Side-chain replacements in a minibinder against a Maf-like protein

The starting design was a 76-residue minibinder with three helices and a C-terminal strand, set against a Maf-like protein from Neoptera.

Target sequence: MGYPSHGDFAIATALNKVLEVDARLSHESVKPDIIIGADTVVSLDGRVFGKPRDEEEAFKHLQALSGQQHTVFTGVVVKTPTNISKFYERTKVFMAKMDQRTIQAYIATKEPMDKAGAYGIQGFGGSIIEKIDGDYFTVMGLPLHSLCKHLLNLLK

Starting design: MSEKEIKLLMALYRYFKKAIDIYYKLLEENGEEGLPDLFFREMEKYNESDDDEDSNDPAFQKVKRLFKYLPLVLNQ

Co-folded model of the target and the binder:
């Protein structure tokens, strides 16, 4: 069975990251009380835009997203020794139409190279986003409001 | 929410906002290679420090203790 949505896929990826870190830390004397992982998926028309492999792919990602509405999903996993909590949030992003020079200038900052969809809202990429419908922190990569609410409930 | 819960929620927000700031600063400076381990070490230093204005807030100190060894894995 595949993943029902990109949100579920993001959760599964975040879970794999958390479990990998948990396993690696079992070989060290330090044992964390909590491990938090997140994974961000950029989706347009069912197509997933990962981190670009190189600047050519970054250009193609930005060209495809240019002037379009796309959806960002961020899955979060919070693991303690006794519990695993999972959730996701989603946000619609309206990217400005960009000409080739604008895309090339943005790529020259190097900011796109380590981000899903080849952009980051918290940096220079904020200049190419017209608006969002949802939560800024979801687009950034860690839905802080939702995370803090989940952590509060866990710590009660 | 009780006053106690509100203070804890605000402490959680301040703590994780700081953690996010540290994470993305390290990402900008170092790229993705080794970032989870580097972040873990930087947060360990932060959690043991007394130097910020939040050190006198009991709720914030509780949060620092709970997340003393915080591995945070984003964008991996």

The binder's first helix laid L8, L9, L12, Y13 and F16 against the target helix running from L144 to L155, while I20 and Y24 reached target M140. Its strand paired with the target strand through backbone hydrogen bonds from P71 and V73 to target I36 and A38. Salt bridges joined binder E5, E32 and D37 to target K156, K51 and R24, respectively. All structures and outcomes here were computed, with binding judged from modelled complexes rather than measured.

1. L12F+L27N+R65Y ranked worse than the starting design. F12 met the same target residues as the leucine (C148, L151, L152 and L155), N27 hydrogen-bonded to target D114, and Y65 had no stable partner. Binder L9 lost target L152, so the larger ring may have crowded its neighbour without reaching any new partner.

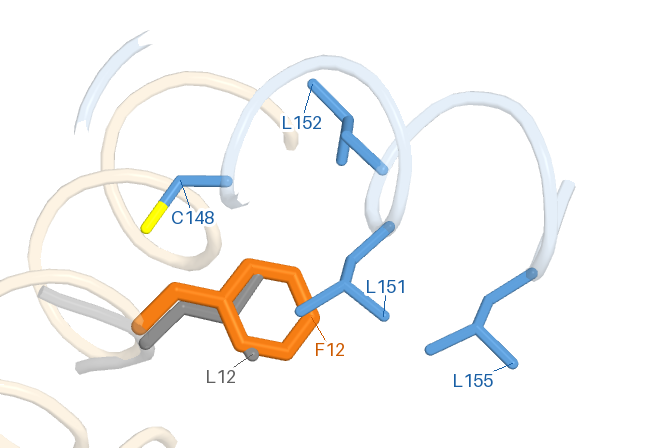
L12F beside target C148, L151, L152 and L155, with the old side chain gray, the new one orange and target residues blue. Throughout, dashed lines are the polar contacts of just the one model drawn; some don't hold up in repeat predictions, and the text doesn't count them.

2. With I20W+L66H+F67V, predicted affinity fell sharply. W20 kept target M140 and L142 but lost L144, and binder Y24 lost its hydrogen bond to the M140 backbone. V67 gave up the ring's hold on target I34 and L151, while H66 still touched L155. Too much bulk at 20 and too little at 67 were both plausible causes.

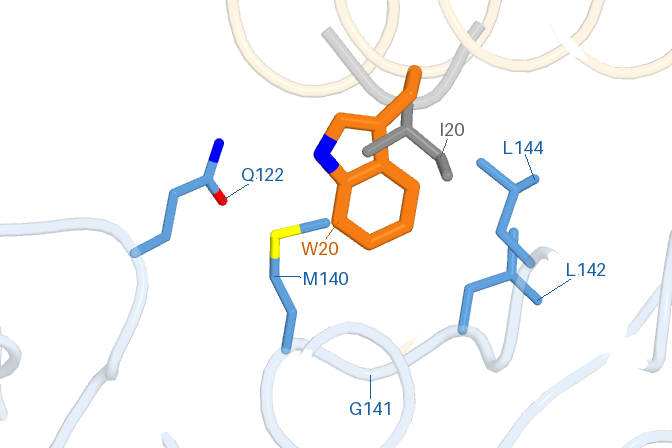
I20W among target M140, L142 and L144.

3. Y13L+E32Y+L72W ranked far worse. The original residues had contacted target L144, K51 and D114, and I36, respectively, and E32Y removed the charge that paired with K51. No reliable binding arrangement emerged, so new contacts could not explain the result.

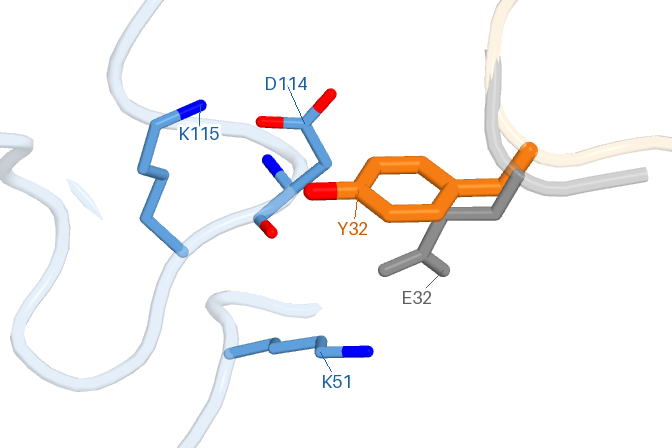
E32Y near target K51, D114 and K115, with the variant overlaid on the earlier design's pose.

4. L27K+K62R was predicted to strengthen binding and became the running best. Leucine had simply rested against the acidic target D114; K27 formed a salt bridge with it, despite the like charge of target K115 nearby. R62 brushed target L155, and binder F67 and K68 gained contacts with target L155 and the D33 backbone. The charge pair was a likely contributor, though it was not tested alone.

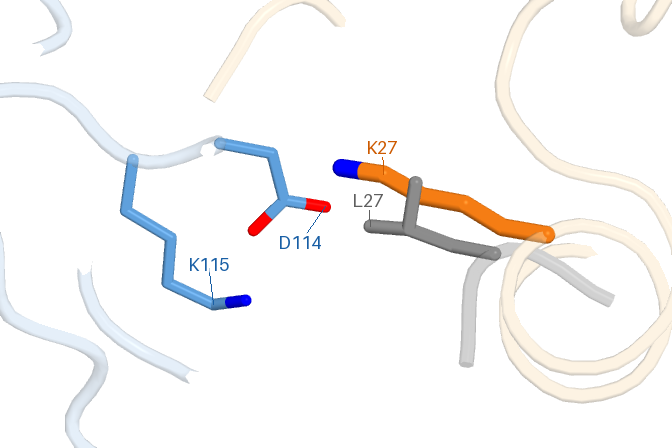
L27K beside target D114 and K115.

5. E5T+L12A was far inferior by the score. T5 still touched target K156 but could not keep the salt bridge. Alanine at 12 only grazed target C148 and L155, where leucine had filled the space between them, L151 and L152. The design presumably suffered from a hollow in this hydrophobic patch, the lost charge, or both.

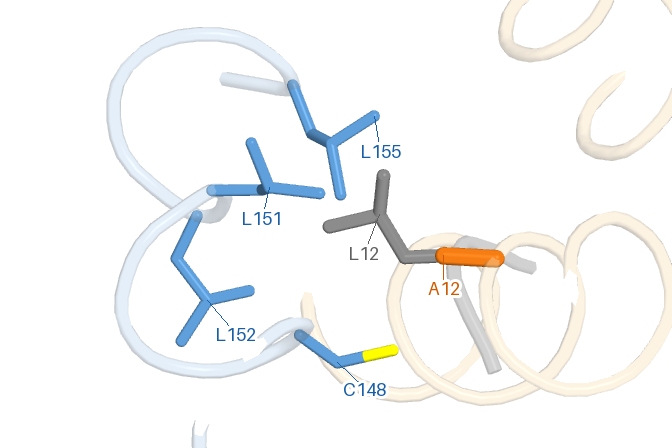
L12A facing target C148, L151, L152 and L155.

6. Predicted affinity rose with L9F+L66K+Q76N, which became the running best. F9 offered a broader surface to the same target C148, K149 and L152. K66 kept contact with target L155, probably through its aliphatic stem. N76 retained hydrogen bonds to the target backbone at A116 and M140 but lost the one to Q122. With no new partners, the contacts did not readily explain the gain.

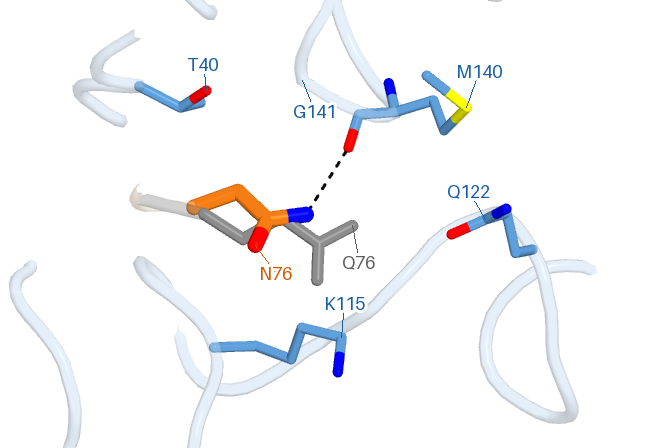
Q76N near target Q122, M140 and G141.

7. E5I+K68H+L70Y was predicted to weaken binding greatly. I5 lost the salt bridge to target K156, H68 lost the backbone hydrogen bond to target D33, and Y70 shifted from target I36 to I34. Binder K27 also lost its pairing with target D114. Several polar anchors thus went together, and none could be blamed alone.

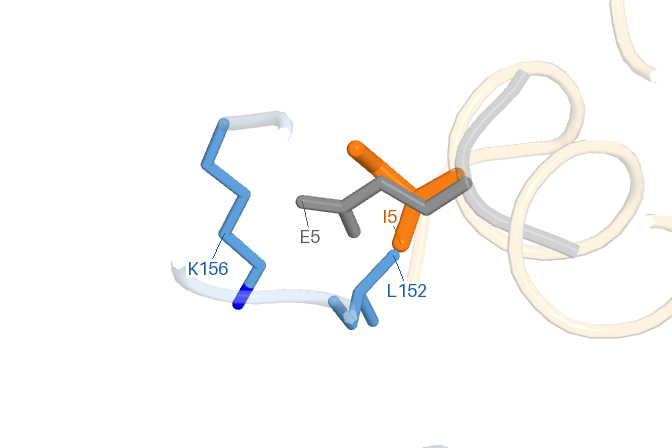
E5I near target L152 and K156.

8. L12F+Y69F+V73A ranked much worse. F12 again reached nothing new, and binder L8 lost target L155. F69 stayed against target V30 and P32 but kept only part of the tyrosine's interaction with D33. A73 preserved the strand pairing yet no longer reached target V21, suggesting that the side chain mattered here as well as the backbone.

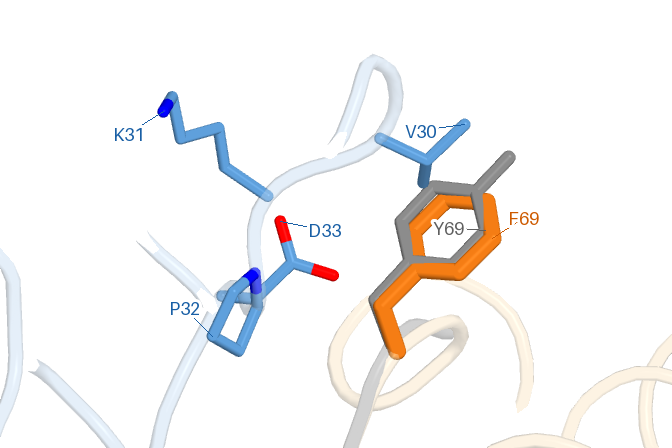
Y69F against target V30, P32 and D33.

9. F40V+L70R brought a large fall in predicted affinity. Binder F40 had only skimmed target V30, so valine gave up little direct contact. R70 left target I36 for I34 and a salt bridge with D33, while binder D37 lost its bridge to target R24. The new charge pair apparently could not replace leucine's nonpolar contact with the target strand.

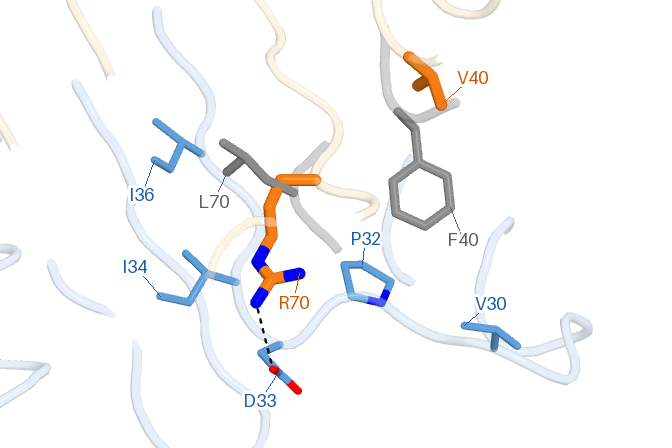
L70R and F40V near target V30, D33, I34 and I36.

10. Y13R+I20K+Y69S was predicted to be very harmful. Of target F137, L144 and C148, R13 kept only C148, and K20 held target M140 but lost L142 and L144. Both put charges onto a hydrophobic surface, where shedding water would be costly. S69 retained just target P32, losing V30 and the hydrogen bonds to D33.

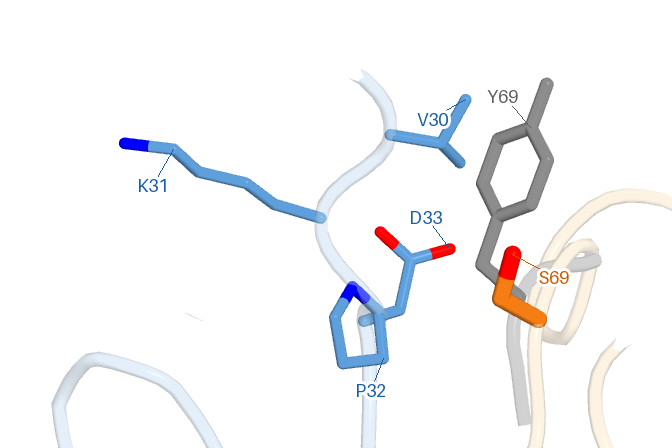
Y69S beside target V30, P32 and D33.

11. Y24T+Y69N+L72Y ranked far below the running best. The short T24 lost target M140, and N69 touched only target V30. Y72 met target V21 and took over the backbone bond to I36 from binder P71, while L70 lost I36 too. This suggested that the strand had slipped out of register.

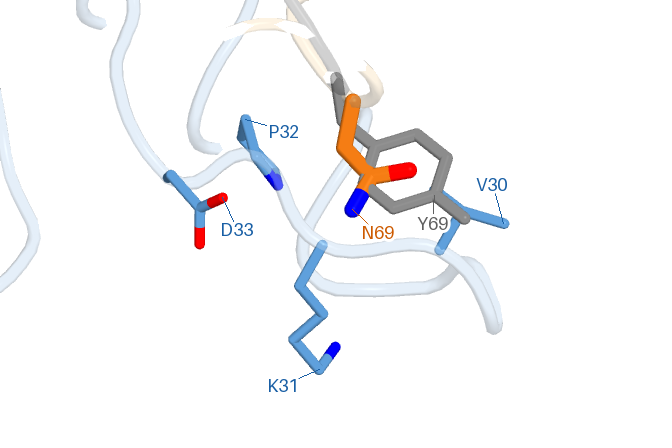
Y69N near target V30, P32 and D33.

12. I20L+N76Q was predicted to be harmless, and the running best stayed. L20 covered target M140, L142 and L144 just as isoleucine had, and Q76 kept the bonds to the target backbone at A116 and M140. Both positions seemed to tolerate a close chemical relative.

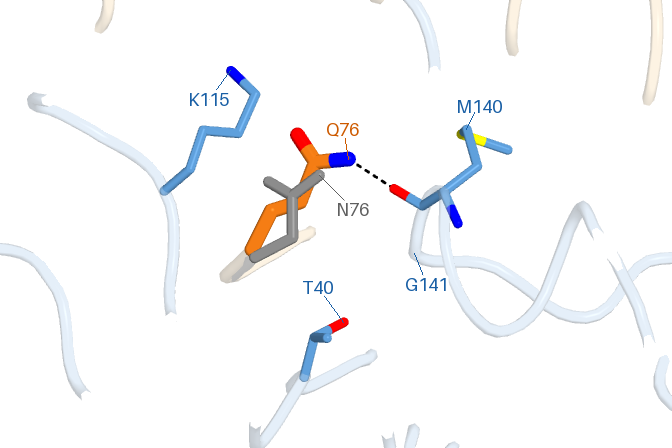
N76Q near target K115, M140 and G141.

13. Predicted affinity dropped steeply with F9E+Y24H+Y69A. E9 formed a salt bridge with target K149 but abandoned C148 and L152. H24 kept target M140 and lost Q122, and A69 held only target P32, without the bonds to D33. As in design 9, an added salt bridge accompanied lost hydrophobic contact and did not rescue the design.

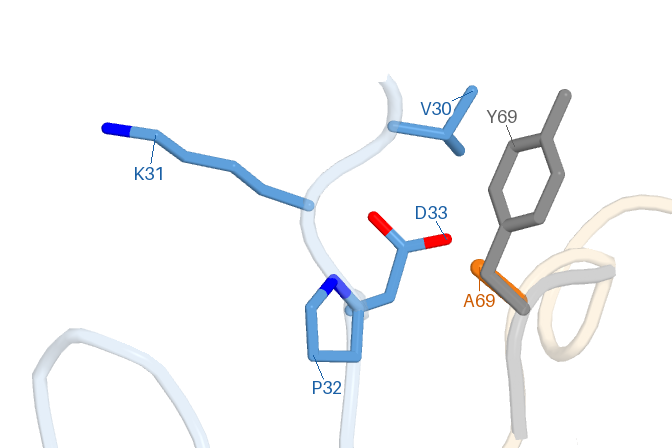
Y69A facing target V30, P32 and D33.

14. D37R+F40T ranked about level and was not carried forward. Reversing the charge at 37 exchanged the salt bridge with target R24 for one with E28 and added contact with target L25, so this edge seemed to offer a partner for either sign. T40 skimmed target V30 as before. Binder I20 and Y24 both lost target M140, at no evident net cost.

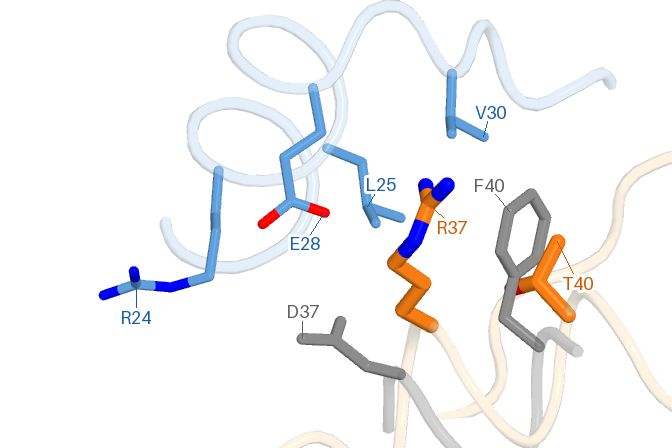
D37R and F40T near target R24, L25, E28 and V30.

15. I20L+K66H+F67I was inferior by the score. L20 kept its partners and had been tolerated in design 12, which pointed to the other two replacements. H66 still touched target L155, but I67 retained only target I34, losing L151 and L155. The phenylalanine's reach from target strand to target helix was the likeliest thing missed.

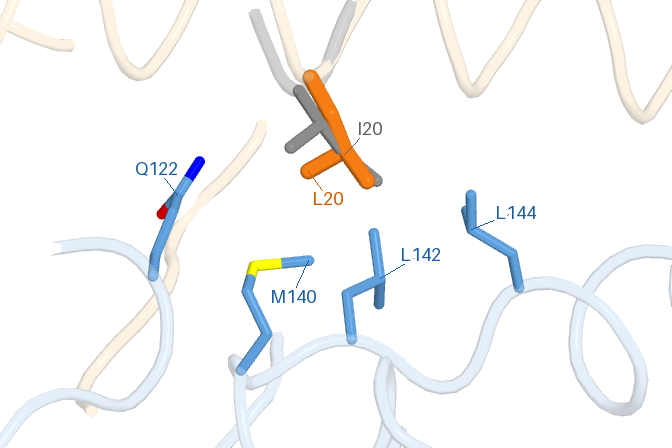
I20L among target M140, L142 and L144.

16. I6L+Y13F+P71V ranked better and became the running best. Position 6 had no lasting target contact with either residue, and F13 kept target F137, L144 and C148 without the hydroxyl. V71 lost target V21 and L25 but added a backbone hydrogen bond to I34, while binder F40 settled against target L25 and P32. Valine has the amide hydrogen that proline lacks, so better strand pairing was a plausible source of the gain.

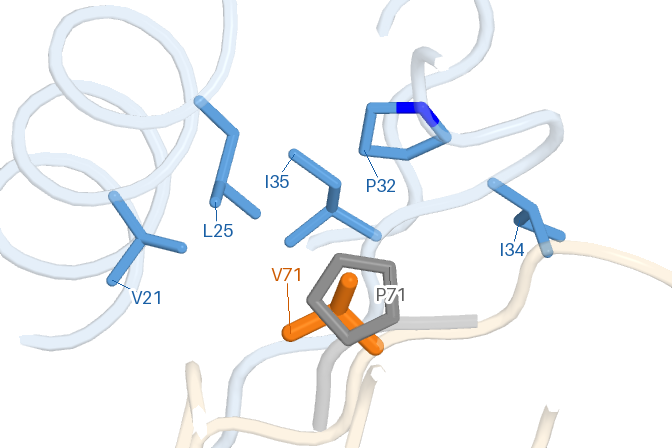
P71V beside target V21, L25, P32, I34 and I35.

17. F40Y+R65Y+V71L left predicted affinity essentially unchanged and was set aside. Y40 lost target L25, and position 65 remained marginal to the interface. L71 lost target P32 but kept I35 and the backbone bonds to I34 and I36, consistent with pairing mattering more here than exact side-chain shape.

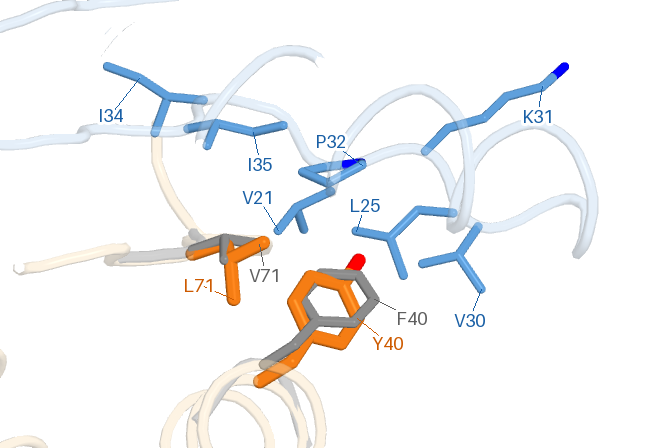
V71L and F40Y near target L25, V30, P32, I34 and I35.

18. F13M+F16W+K17E was predicted to weaken binding. W16 extended the ring's contacts from target I36 and L151 to L142, L144, L147 and C148. However, M13 lost target F137 and L144, and binder E17 no longer reached L144 as the lysine had. Those losses may have outweighed the tryptophan's wider reach, or its bulk may itself have been unwelcome.

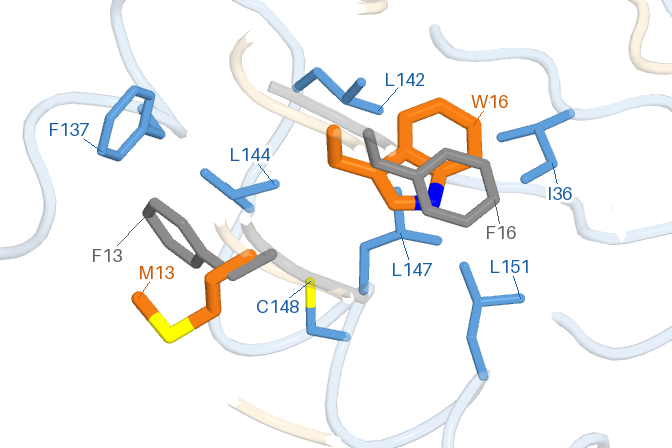
F16W and F13M among target I36, F137, L142, L144, C148 and L151.

19. K17L+N76Q made no appreciable difference to the ranking and was not kept. Binder L17 retained target L144 and added F137, while Q76 kept its bond to target A116 but lost the one to the M140 backbone. The small gain and loss may have cancelled.

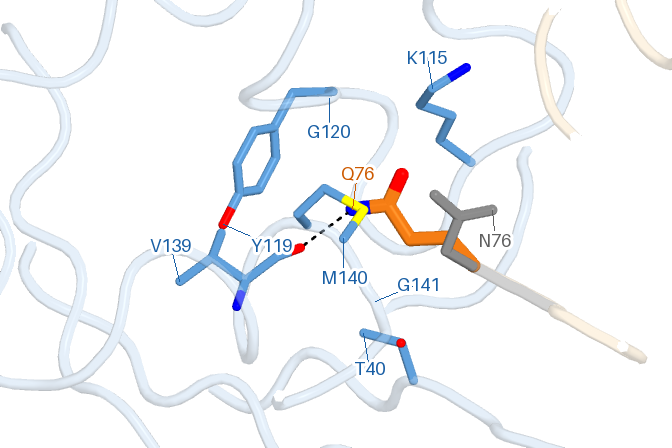
N76Q beside target K115, V139, M140 and G141.

Design 16 was the overall best, carrying I6L+L9F+Y13F+L27K+K62R+L66K+P71V+Q76N. It ranked far better than the start, and its interface was predicted with confidence.

Final design: MSEKELKLFMALFRYFKKAIDIYYKLKEENGEEGLPDLFFREMEKYNESDDDEDSNDPAFQRVKRKFKYLVLVLNN

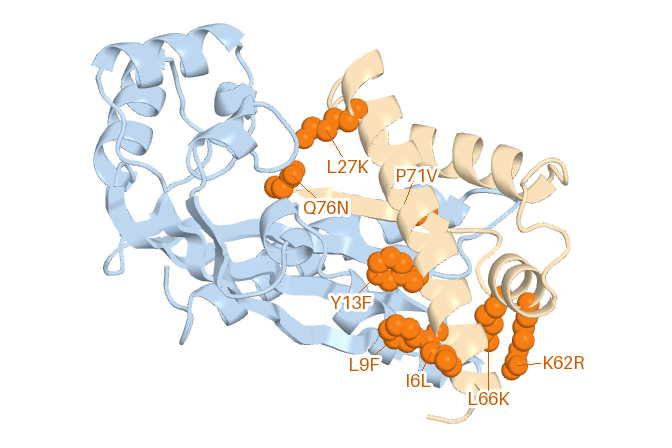
The final complex, with the target pale blue, the binder pale orange and side chains that differ from the start shown as orange spheres.

Since replacements always came in groups, preferences at single positions remained inferences. The predictions favored a hydrophobic binder face over the target surface from F137 to L155: phenylalanine at 9 and 16, leucine at 12, an aromatic ring at 13, isoleucine or leucine at 20, and phenylalanine at 67 spanning target I34 and L151.

They also favored a binder strand paired along target I34 to T40, with leucines at 70 and 72, valine at 73, and valine or leucine supplying a backbone amide at 71. Tyrosine at 69 covered target V30 to D33, and every design that replaced it ranked far worse. At the rim, the favored binder charges were E5 opposite target K156 and K27 opposite target D114, while positions 37, 65 and 76 appeared permissive.

The changes to avoid, by these predictions, were charges at binder positions 9, 13, 20 or 70, a much smaller or larger residue at 12, smaller ones at 67 or 73, and bulky rings at 20, 70 or 72. No design that traded hydrophobic contact at 9 or 70 for a salt bridge came out ahead.